Binding a PadR domain from Halorientalis

A tyrosine on one of the target's helices offered a binder both an aromatic face to lean on and a hydroxyl to hydrogen-bond. The site also held a helical histidine, polar strand residues and a loop arginine. It belonged to a transcription regulator PadR N-terminal domain-containing protein from Halorientalis.

Target sequence: MTEGESSTTTDVTYPDLSAFQRDVLIILRRLESSDEDSYGLAIKRHLEDRYDDDVNHGRLYPNLDELVELGLVERGEIDKRTNRYTLTADGLALLQSHADSLDELLD

Starting minibinder, 81 residues: MNLKEIEKVLDEIHETLDESGRAYVNDIFFYVFEAMKNPGERKEFIKYALQIIEAAIAQGKVDKKVEKILRKIYKDAKKLL

Predicted starting complex, target first:
Amino acid sequence: MTEGESSTTTDVTYPDLSAFQRDVLIILRRLESSDEDSYGLAIKRHLEDRYDDDVNHGRLYPNLDELVELGLVERGEIDKRTNRYTLTADGLALLQSHADSLDELLD
Amino acid sequence: MNLKEIEKVLDEIHETLDESGRAYVNDIFFYVFEAMKNPGERKEFIKYALQIIEAAIAQGKVDKKVEKILRKIYKDAKKLL
Repeated sequence: MTEGESSTTTDVTYPDLSAFQRDVLIILRRLESSDEDSYGLAIKRHLEDRYDDDVNHGRLYPNLDELVELGLVERGEIDKRTNRYTLTADGLALLQSHADSLDELLD
Repeated sequence: MNLKEIEKVLDEIHETLDESGRAYVNDIFFYVFEAMKNPGERKEFIKYALQIIEAAIAQGKVDKKVEKILRKIYKDAKKLL
């Protein structure tokens, strides 16, 4: 293994995230897996399906912004100045690490 | 202001913002645009735009000059509900 690792600027772990933030990461992975654009309304609607309840944008956007600040989510743009939110390598690794720990527990 | 005027103001302030503020203004713009395109869902999309304005101000994502503009947009857009 020869690649140099860029250090992460934070020691963010899965328990440091709120349940809502964890679910946002899951939804972003789901959107990626289904090759769907991950813009704000799409994320909101998928979360609402998950919760069977309304999800306020006033709750969603500060949490997306925090996930970007933590380096777990990357913000880009689709046409017409529409934001796109995708998992970073760190975000995916955090989800994978949690999945591995659950597999170990349930093994 | 009506939705068309609001859209134009959002486009103008977009050029003055750093990345963080621009991200919030992008999605405010998105919902203003969707409200104009979709008369049957206009109030729903206006409500979403208002929620994002509230978040941008509460989180301190924009400077005082832009905050003043967003508060005016909020007031005018709310009248359209």

The binder's second and third helices met target Tyr61 and His57, while its first reached target Arg81. All structures and outcomes here were computed; no binder was made or assayed. Each design was built from, and compared with, the running best, initially the starting sequence.

1. Y24V, in the binder's second helix, made the modelled interaction far weaker. Binder Tyr24 had rested against target Tyr61 and Asp65, and with valine no reliable binding arrangement emerged. The short, branched side chain probably could not reach the surface the ring had covered.

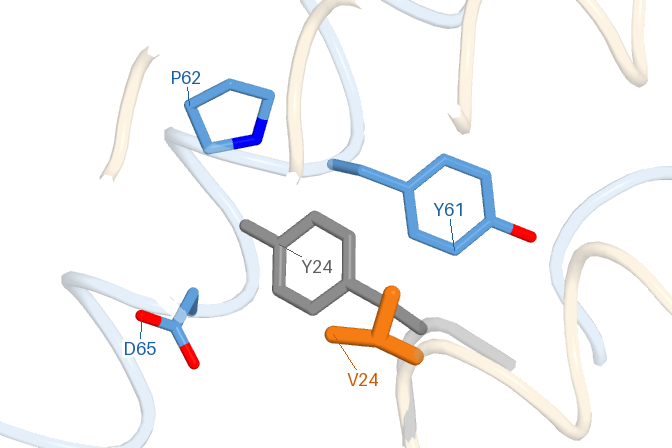
Y24V overlaid on the earlier pose, with the old side chain gray, the new one orange, and target Tyr61, Pro62 and Asp65 blue. These views use one predicted model apiece and draw its polar contacts as dashes; some don't hold up in repeat predictions, and the text doesn't count them.

2. With D27H+F30T, on the same helix, the modelled interaction weakened. Binder Asp27 had hydrogen-bonded to target Tyr61 and Asn83, while binder Phe30 lay against target Tyr39 and Thr82. The new complex was uncertain, and losing either the carboxylate or the phenyl ring could have been responsible.

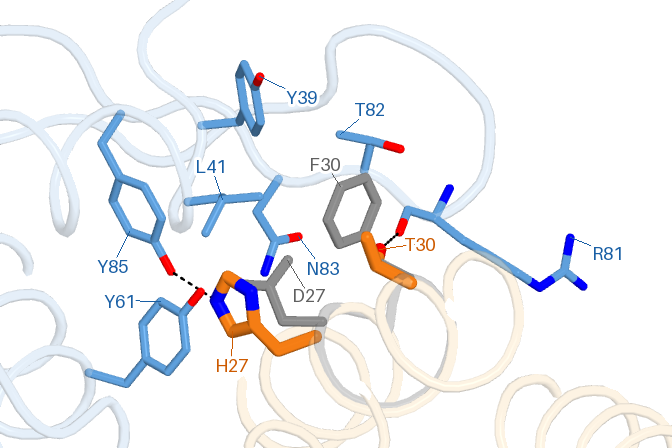
D27H+F30T beside target Tyr39, Tyr61, Thr82 and Asn83.

3. Y31N+Q51L, spanning the second and third helices, left the modelled interaction much weaker. Binder Tyr31 had touched target Leu41 and His57, hydrogen-bonding to the former's backbone and to the latter. Binder Gln51 had met target Asn56 and bonded to the His57 backbone. The design could not be placed reliably, nor the swaps' effects separated.

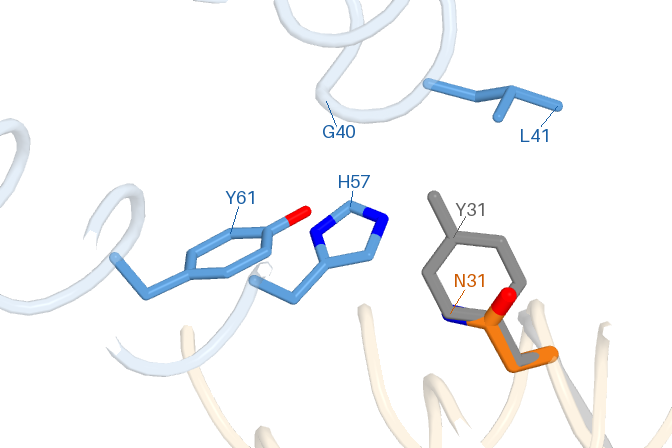
Y31N overlaid on the earlier pose, near target Leu41, His57 and Tyr61.

4. Q51R alone greatly weakened the modelled interaction. No dependable arrangement replaced the one in which the binder's glutamine bonded to the backbone of target His57. Arginine can also donate hydrogen bonds, but its length and charge may have suited this spot less than a neutral amide.

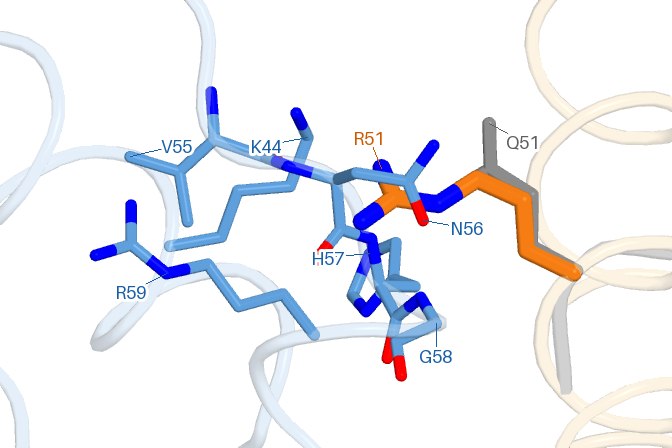
Q51R overlaid on the earlier pose, near target Lys44, Asn56, His57 and Arg59.

5. H14Q+A23Y, in the first and second helices, left the modelled interaction about the same and was not kept. Binder position 14 traded contact with target Arg81 for a hydrogen bond to the Lys80 backbone. Binder Tyr23 retained alanine's contact with target Arg75 and its backbone bond to Asn83, adding a bond to the Arg75 backbone. Binder Asn26 lost touch with target Arg81, so gains and losses may have cancelled.

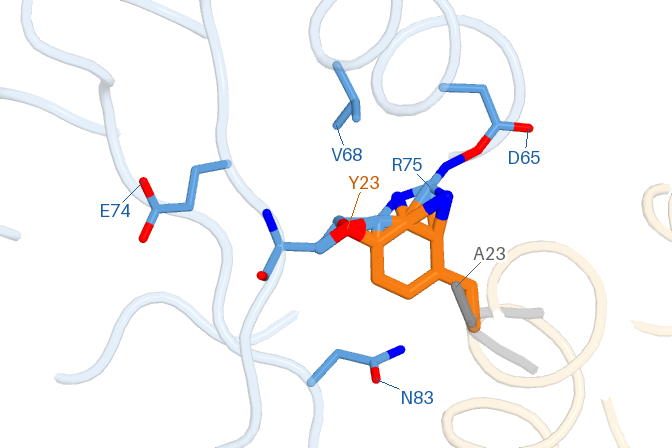
A23Y beside target Val68, Arg75 and Asn83.

6. The modelled interaction got weaker with D27T, and the binder's placement became doubtful. Threonine is polar but uncharged and branches close to the backbone, so it probably could not reproduce aspartate's hydrogen bonds to target Tyr61 and Asn83.

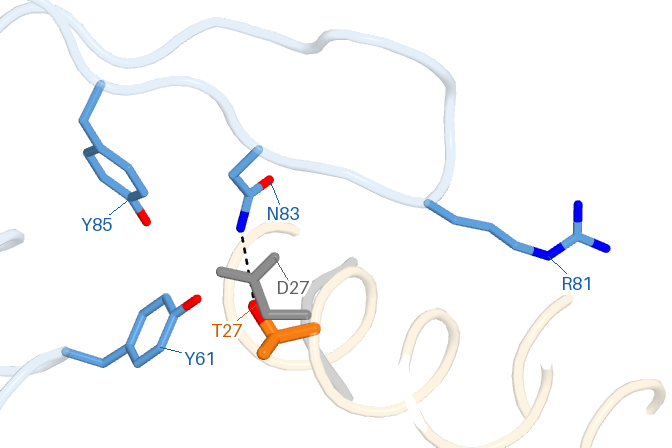
D27T among target Tyr61, Arg81, Asn83 and Tyr85.

7. D27F gave a far weaker modelled interaction, with no trustworthy structure of the complex. Phenylalanine presumably put bulk against the polar groups of target Tyr61 and Asn83 while depriving them of a hydrogen-bond partner.

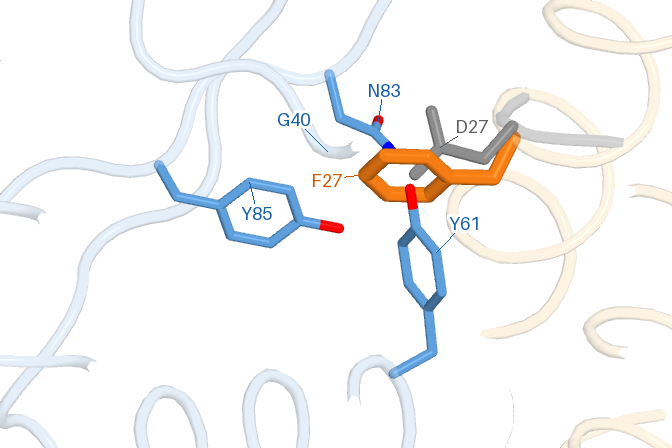
D27F overlaid on the earlier pose, near target Tyr61, Asn83 and Tyr85.

8. Q51Y weakened the modelled interaction. The binder's new tyrosine still lay against target Asn56, but the hydrogen bond to the His57 backbone disappeared, as did contact between binder His14 and target Arg81. Packing alone apparently did not replace the amide's bond.

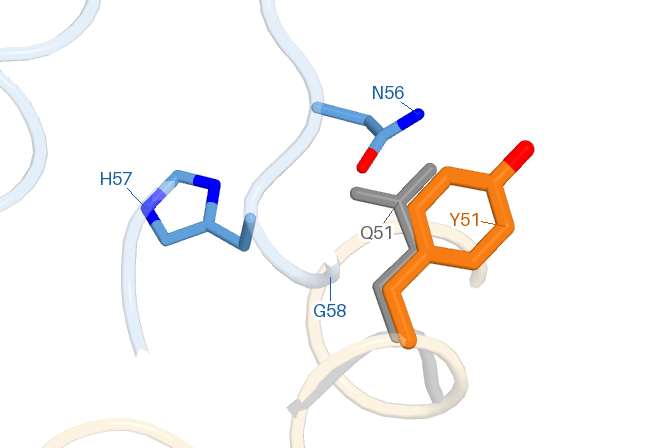
Q51Y beside target Asn56, His57 and Gly58.

9. D27E strengthened the modelled interaction, and this design became the running best. Binder Glu27 preserved the hydrogen bonds and packing with target Tyr61 and Asn83 and also bonded to Tyr85, on a target strand. The extra methylene probably carried the same carboxylate chemistry within reach of another donor.

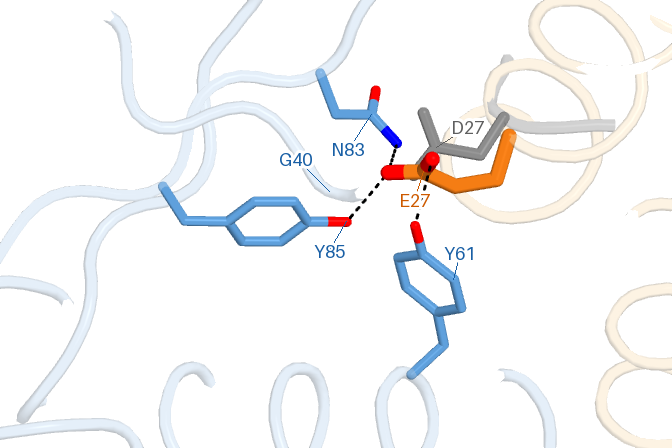
D27E among target Tyr61, Asn83 and Tyr85.

10. After E19Y+F29W, both in the second helix, the modelled interaction was essentially unchanged. Binder Tyr19 touched target Arg75 and bonded to its backbone, where glutamate had lacked a steady partner. Binder Trp29 extended phenylalanine's contact with target Arg81 to Lys80. These added contacts brought no evident benefit, and neither swap was retained.

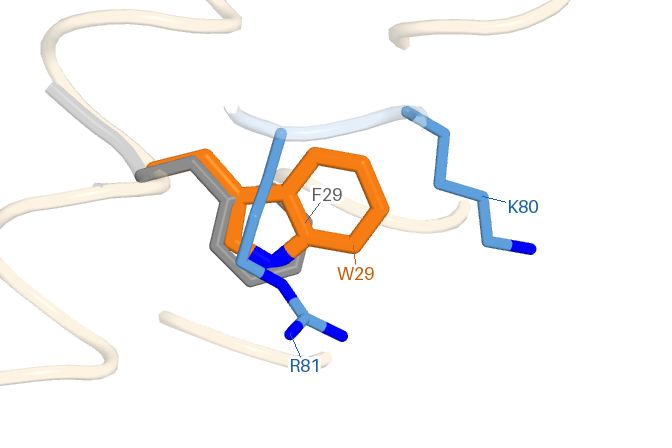
F29W beside target Lys80 and Arg81.

11. N26W+Y31V sharply weakened the modelled interaction. Binder Asn26 had hydrogen-bonded to target Glu77 and Asn83, and binder Tyr31 had engaged target Leu41, His57 and Tyr61. No convincing complex emerged. Crowding by tryptophan or valine's short reach might have been the cause.

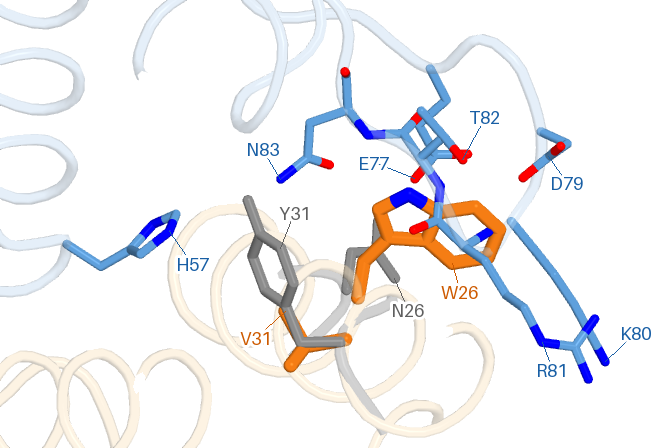
N26W+Y31V overlaid on the earlier pose, near target His57, Glu77, Arg81 and Asn83.

12. The modelled interaction became far weaker with E27P+K61R, and the binding geometry was unresolved. Lys61, in a binder loop, had formed salt bridges with target Asp65 and Glu69, which arginine could in principle preserve. Proline removes the carboxylate and disrupts helices, making it the likelier cause, though it was not tried alone.

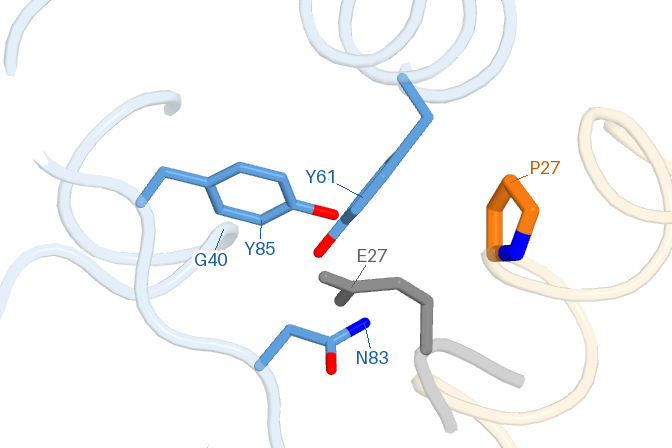
E27P among target Tyr61, Asn83 and Tyr85.

13. Y48S, in the third helix, made the modelled interaction much weaker. Binder Tyr48 had lain against target Lys44 and His57 and hydrogen-bonded to the lysine. With serine the binder had no reliable placement, perhaps because the ring's support was needed in this sequence.

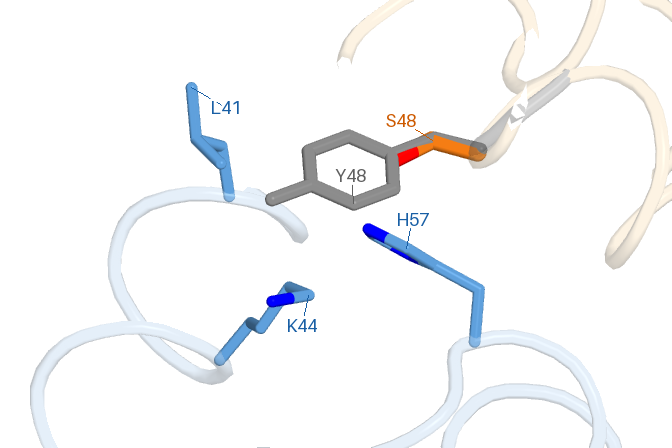
Y48S overlaid on the earlier pose, near target Leu41, Lys44 and His57.

14. S20K, early in the second helix, made no appreciable difference to the modelled interaction and was dropped. Binder Ser20 had only grazed target Asp65, whereas lysine formed a salt bridge with target Glu69. Surface ion pairs often scarcely repay the cost of shedding water, which may have applied here.

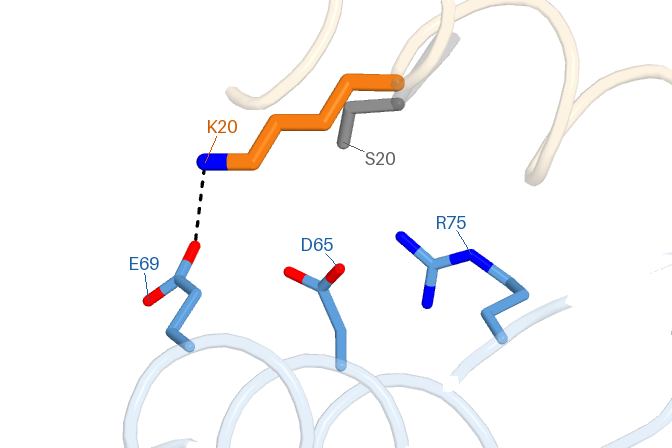
S20K beside target Asp65, Glu69 and Arg75.

15. F33R+Y48S produced a stronger modelled interaction, and both swaps joined D27E in the running best. Phe33, in the binder's second helix, had touched target Arg81; its replacement found no steady partner. Binder Ser48 gave up target Lys44 but touched and hydrogen-bonded to His57. Binder Tyr31 gained packing against target Tyr61 while losing its bonds to Leu41 and His57, and binder Asn26 lost its bond to target Glu77. Since Y48S alone had fared badly, F33R made the difference in that setting, although the contacts did not explain how.

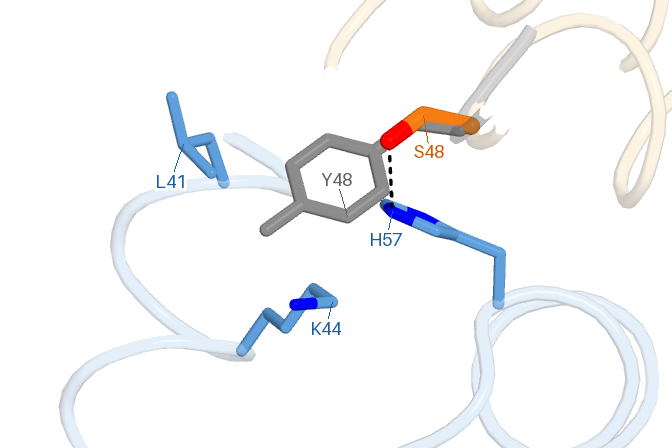
Y48S beside target Leu41, Lys44 and His57.

16. With E27W, the modelled interaction grew far weaker. The binder's tryptophan lay against target Tyr61, Asn83 and Tyr85 but hydrogen-bonded only to Tyr85. Binder Tyr24 gained a bond to target Asp65 yet left Tyr61, binder Ala55 left target Pro62, and a salt bridge that binder Glu19 had by then formed with target Arg75 vanished. The bulky indole probably disturbed the wider fit.

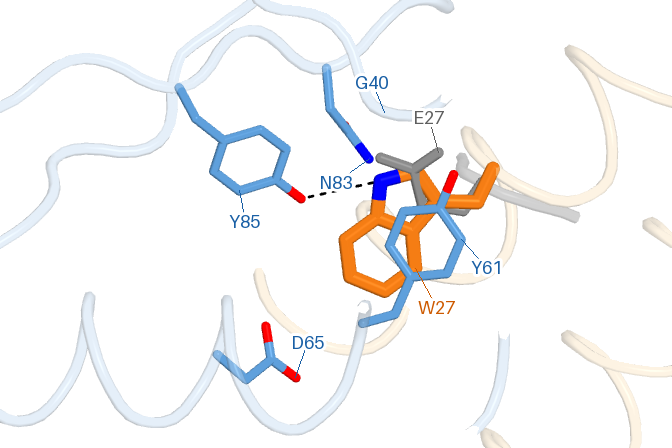
E27W among target Tyr61, Asp65, Asn83 and Tyr85.

17. A weaker modelled interaction followed A23I. Isoleucine kept alanine's contacts with target Arg75 and Asn83. Binder Tyr31 and Phe45 gained contacts with target Leu41, and binder Glu41 paired with target Arg45, but binder Glu19 lost target Arg75 and binder Tyr31 no longer packed against target Tyr61. The branched side chain may have shifted the binder, though the contacts gave no clear explanation.

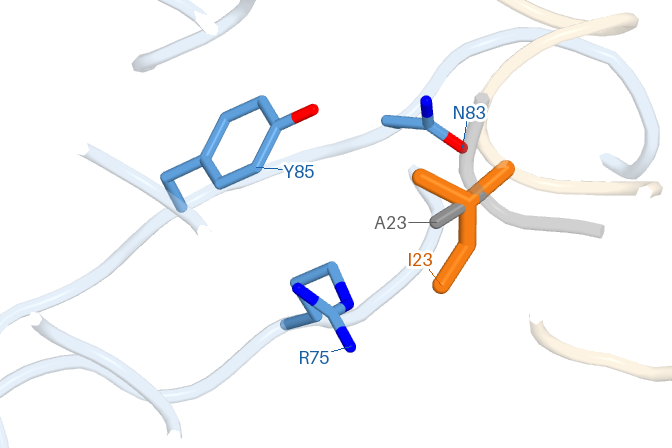
A23I beside target Arg75, Asn83 and Tyr85.

18. Y31L made the modelled interaction stronger and was kept. Where the binder's tyrosine had touched target Leu41, His57 and Tyr61 and bonded to Tyr61, leucine touched only His57. Binder Glu27 moved its packing and hydrogen bonding from target Asn83 to His57. Binder Glu41 gained a salt bridge with target Arg45, while binder Glu19 lost its own with target Arg75. The smaller, helix-friendly leucine may have given Glu27 room to reach the histidine.

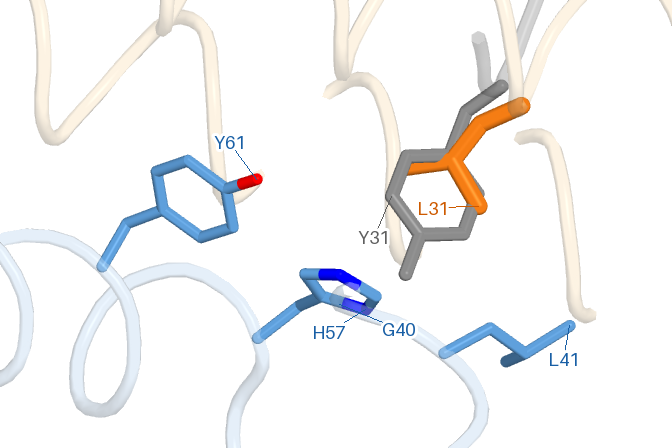
Y31L among target Leu41, His57 and Tyr61.

The best design overall carried D27E+Y31L+F33R+Y48S. Its modelled interaction was far stronger than the starting design's, and its interface was predicted with confidence.

Final sequence: MNLKEIEKVLDEIHETLDESGRAYVNEIFFLVREAMKNPGERKEFIKSALQIIEAAIAQGKVDKKVEKILRKIYKDAKKLL

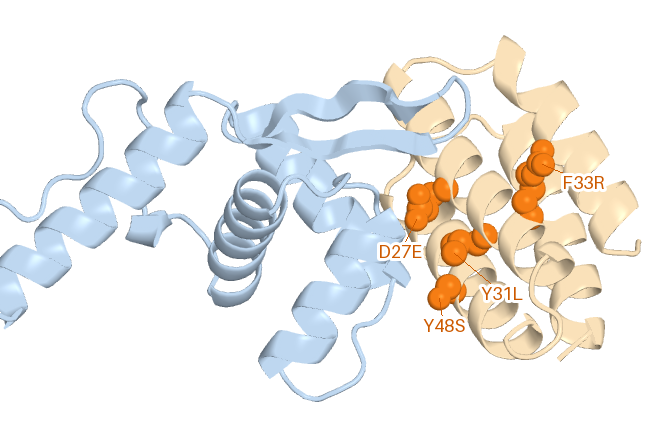
The final complex, with the target pale blue, the binder pale orange and the side chains changed from the start as orange spheres.

The predictions favored a binder organized around target Tyr61 and His57. At binder position 27 they preferred glutamate, which finally hydrogen-bonded to both, over aspartate, and disfavored threonine and especially large aromatic rings. Around it they favored tyrosine over valine at 24, leucine over tyrosine at 31, and glutamine over arginine or tyrosine at 51, where the amide bonded to the target's backbone. Position 23 accepted alanine, or tyrosine alongside H14Q, but did worse with isoleucine. Serine at 48 was favored only together with arginine at 33.

Binder Phe30, Phe45, Ile52 and Ala55 supplied further nonpolar packing, and binder Asn26 bonded to target Asn83. Binder acids paired with target Arg81 and Arg45, and binder Lys61 with target Asp65, though none of these supporting positions was varied alone. Extra contacts from binder positions 19, 20 and 29 brought no predicted gain. Overall, the predictions favored polar groups of suitable reach at the center, nonpolar packing around them, and the avoidance of bulk that displaced central hydrogen bonds.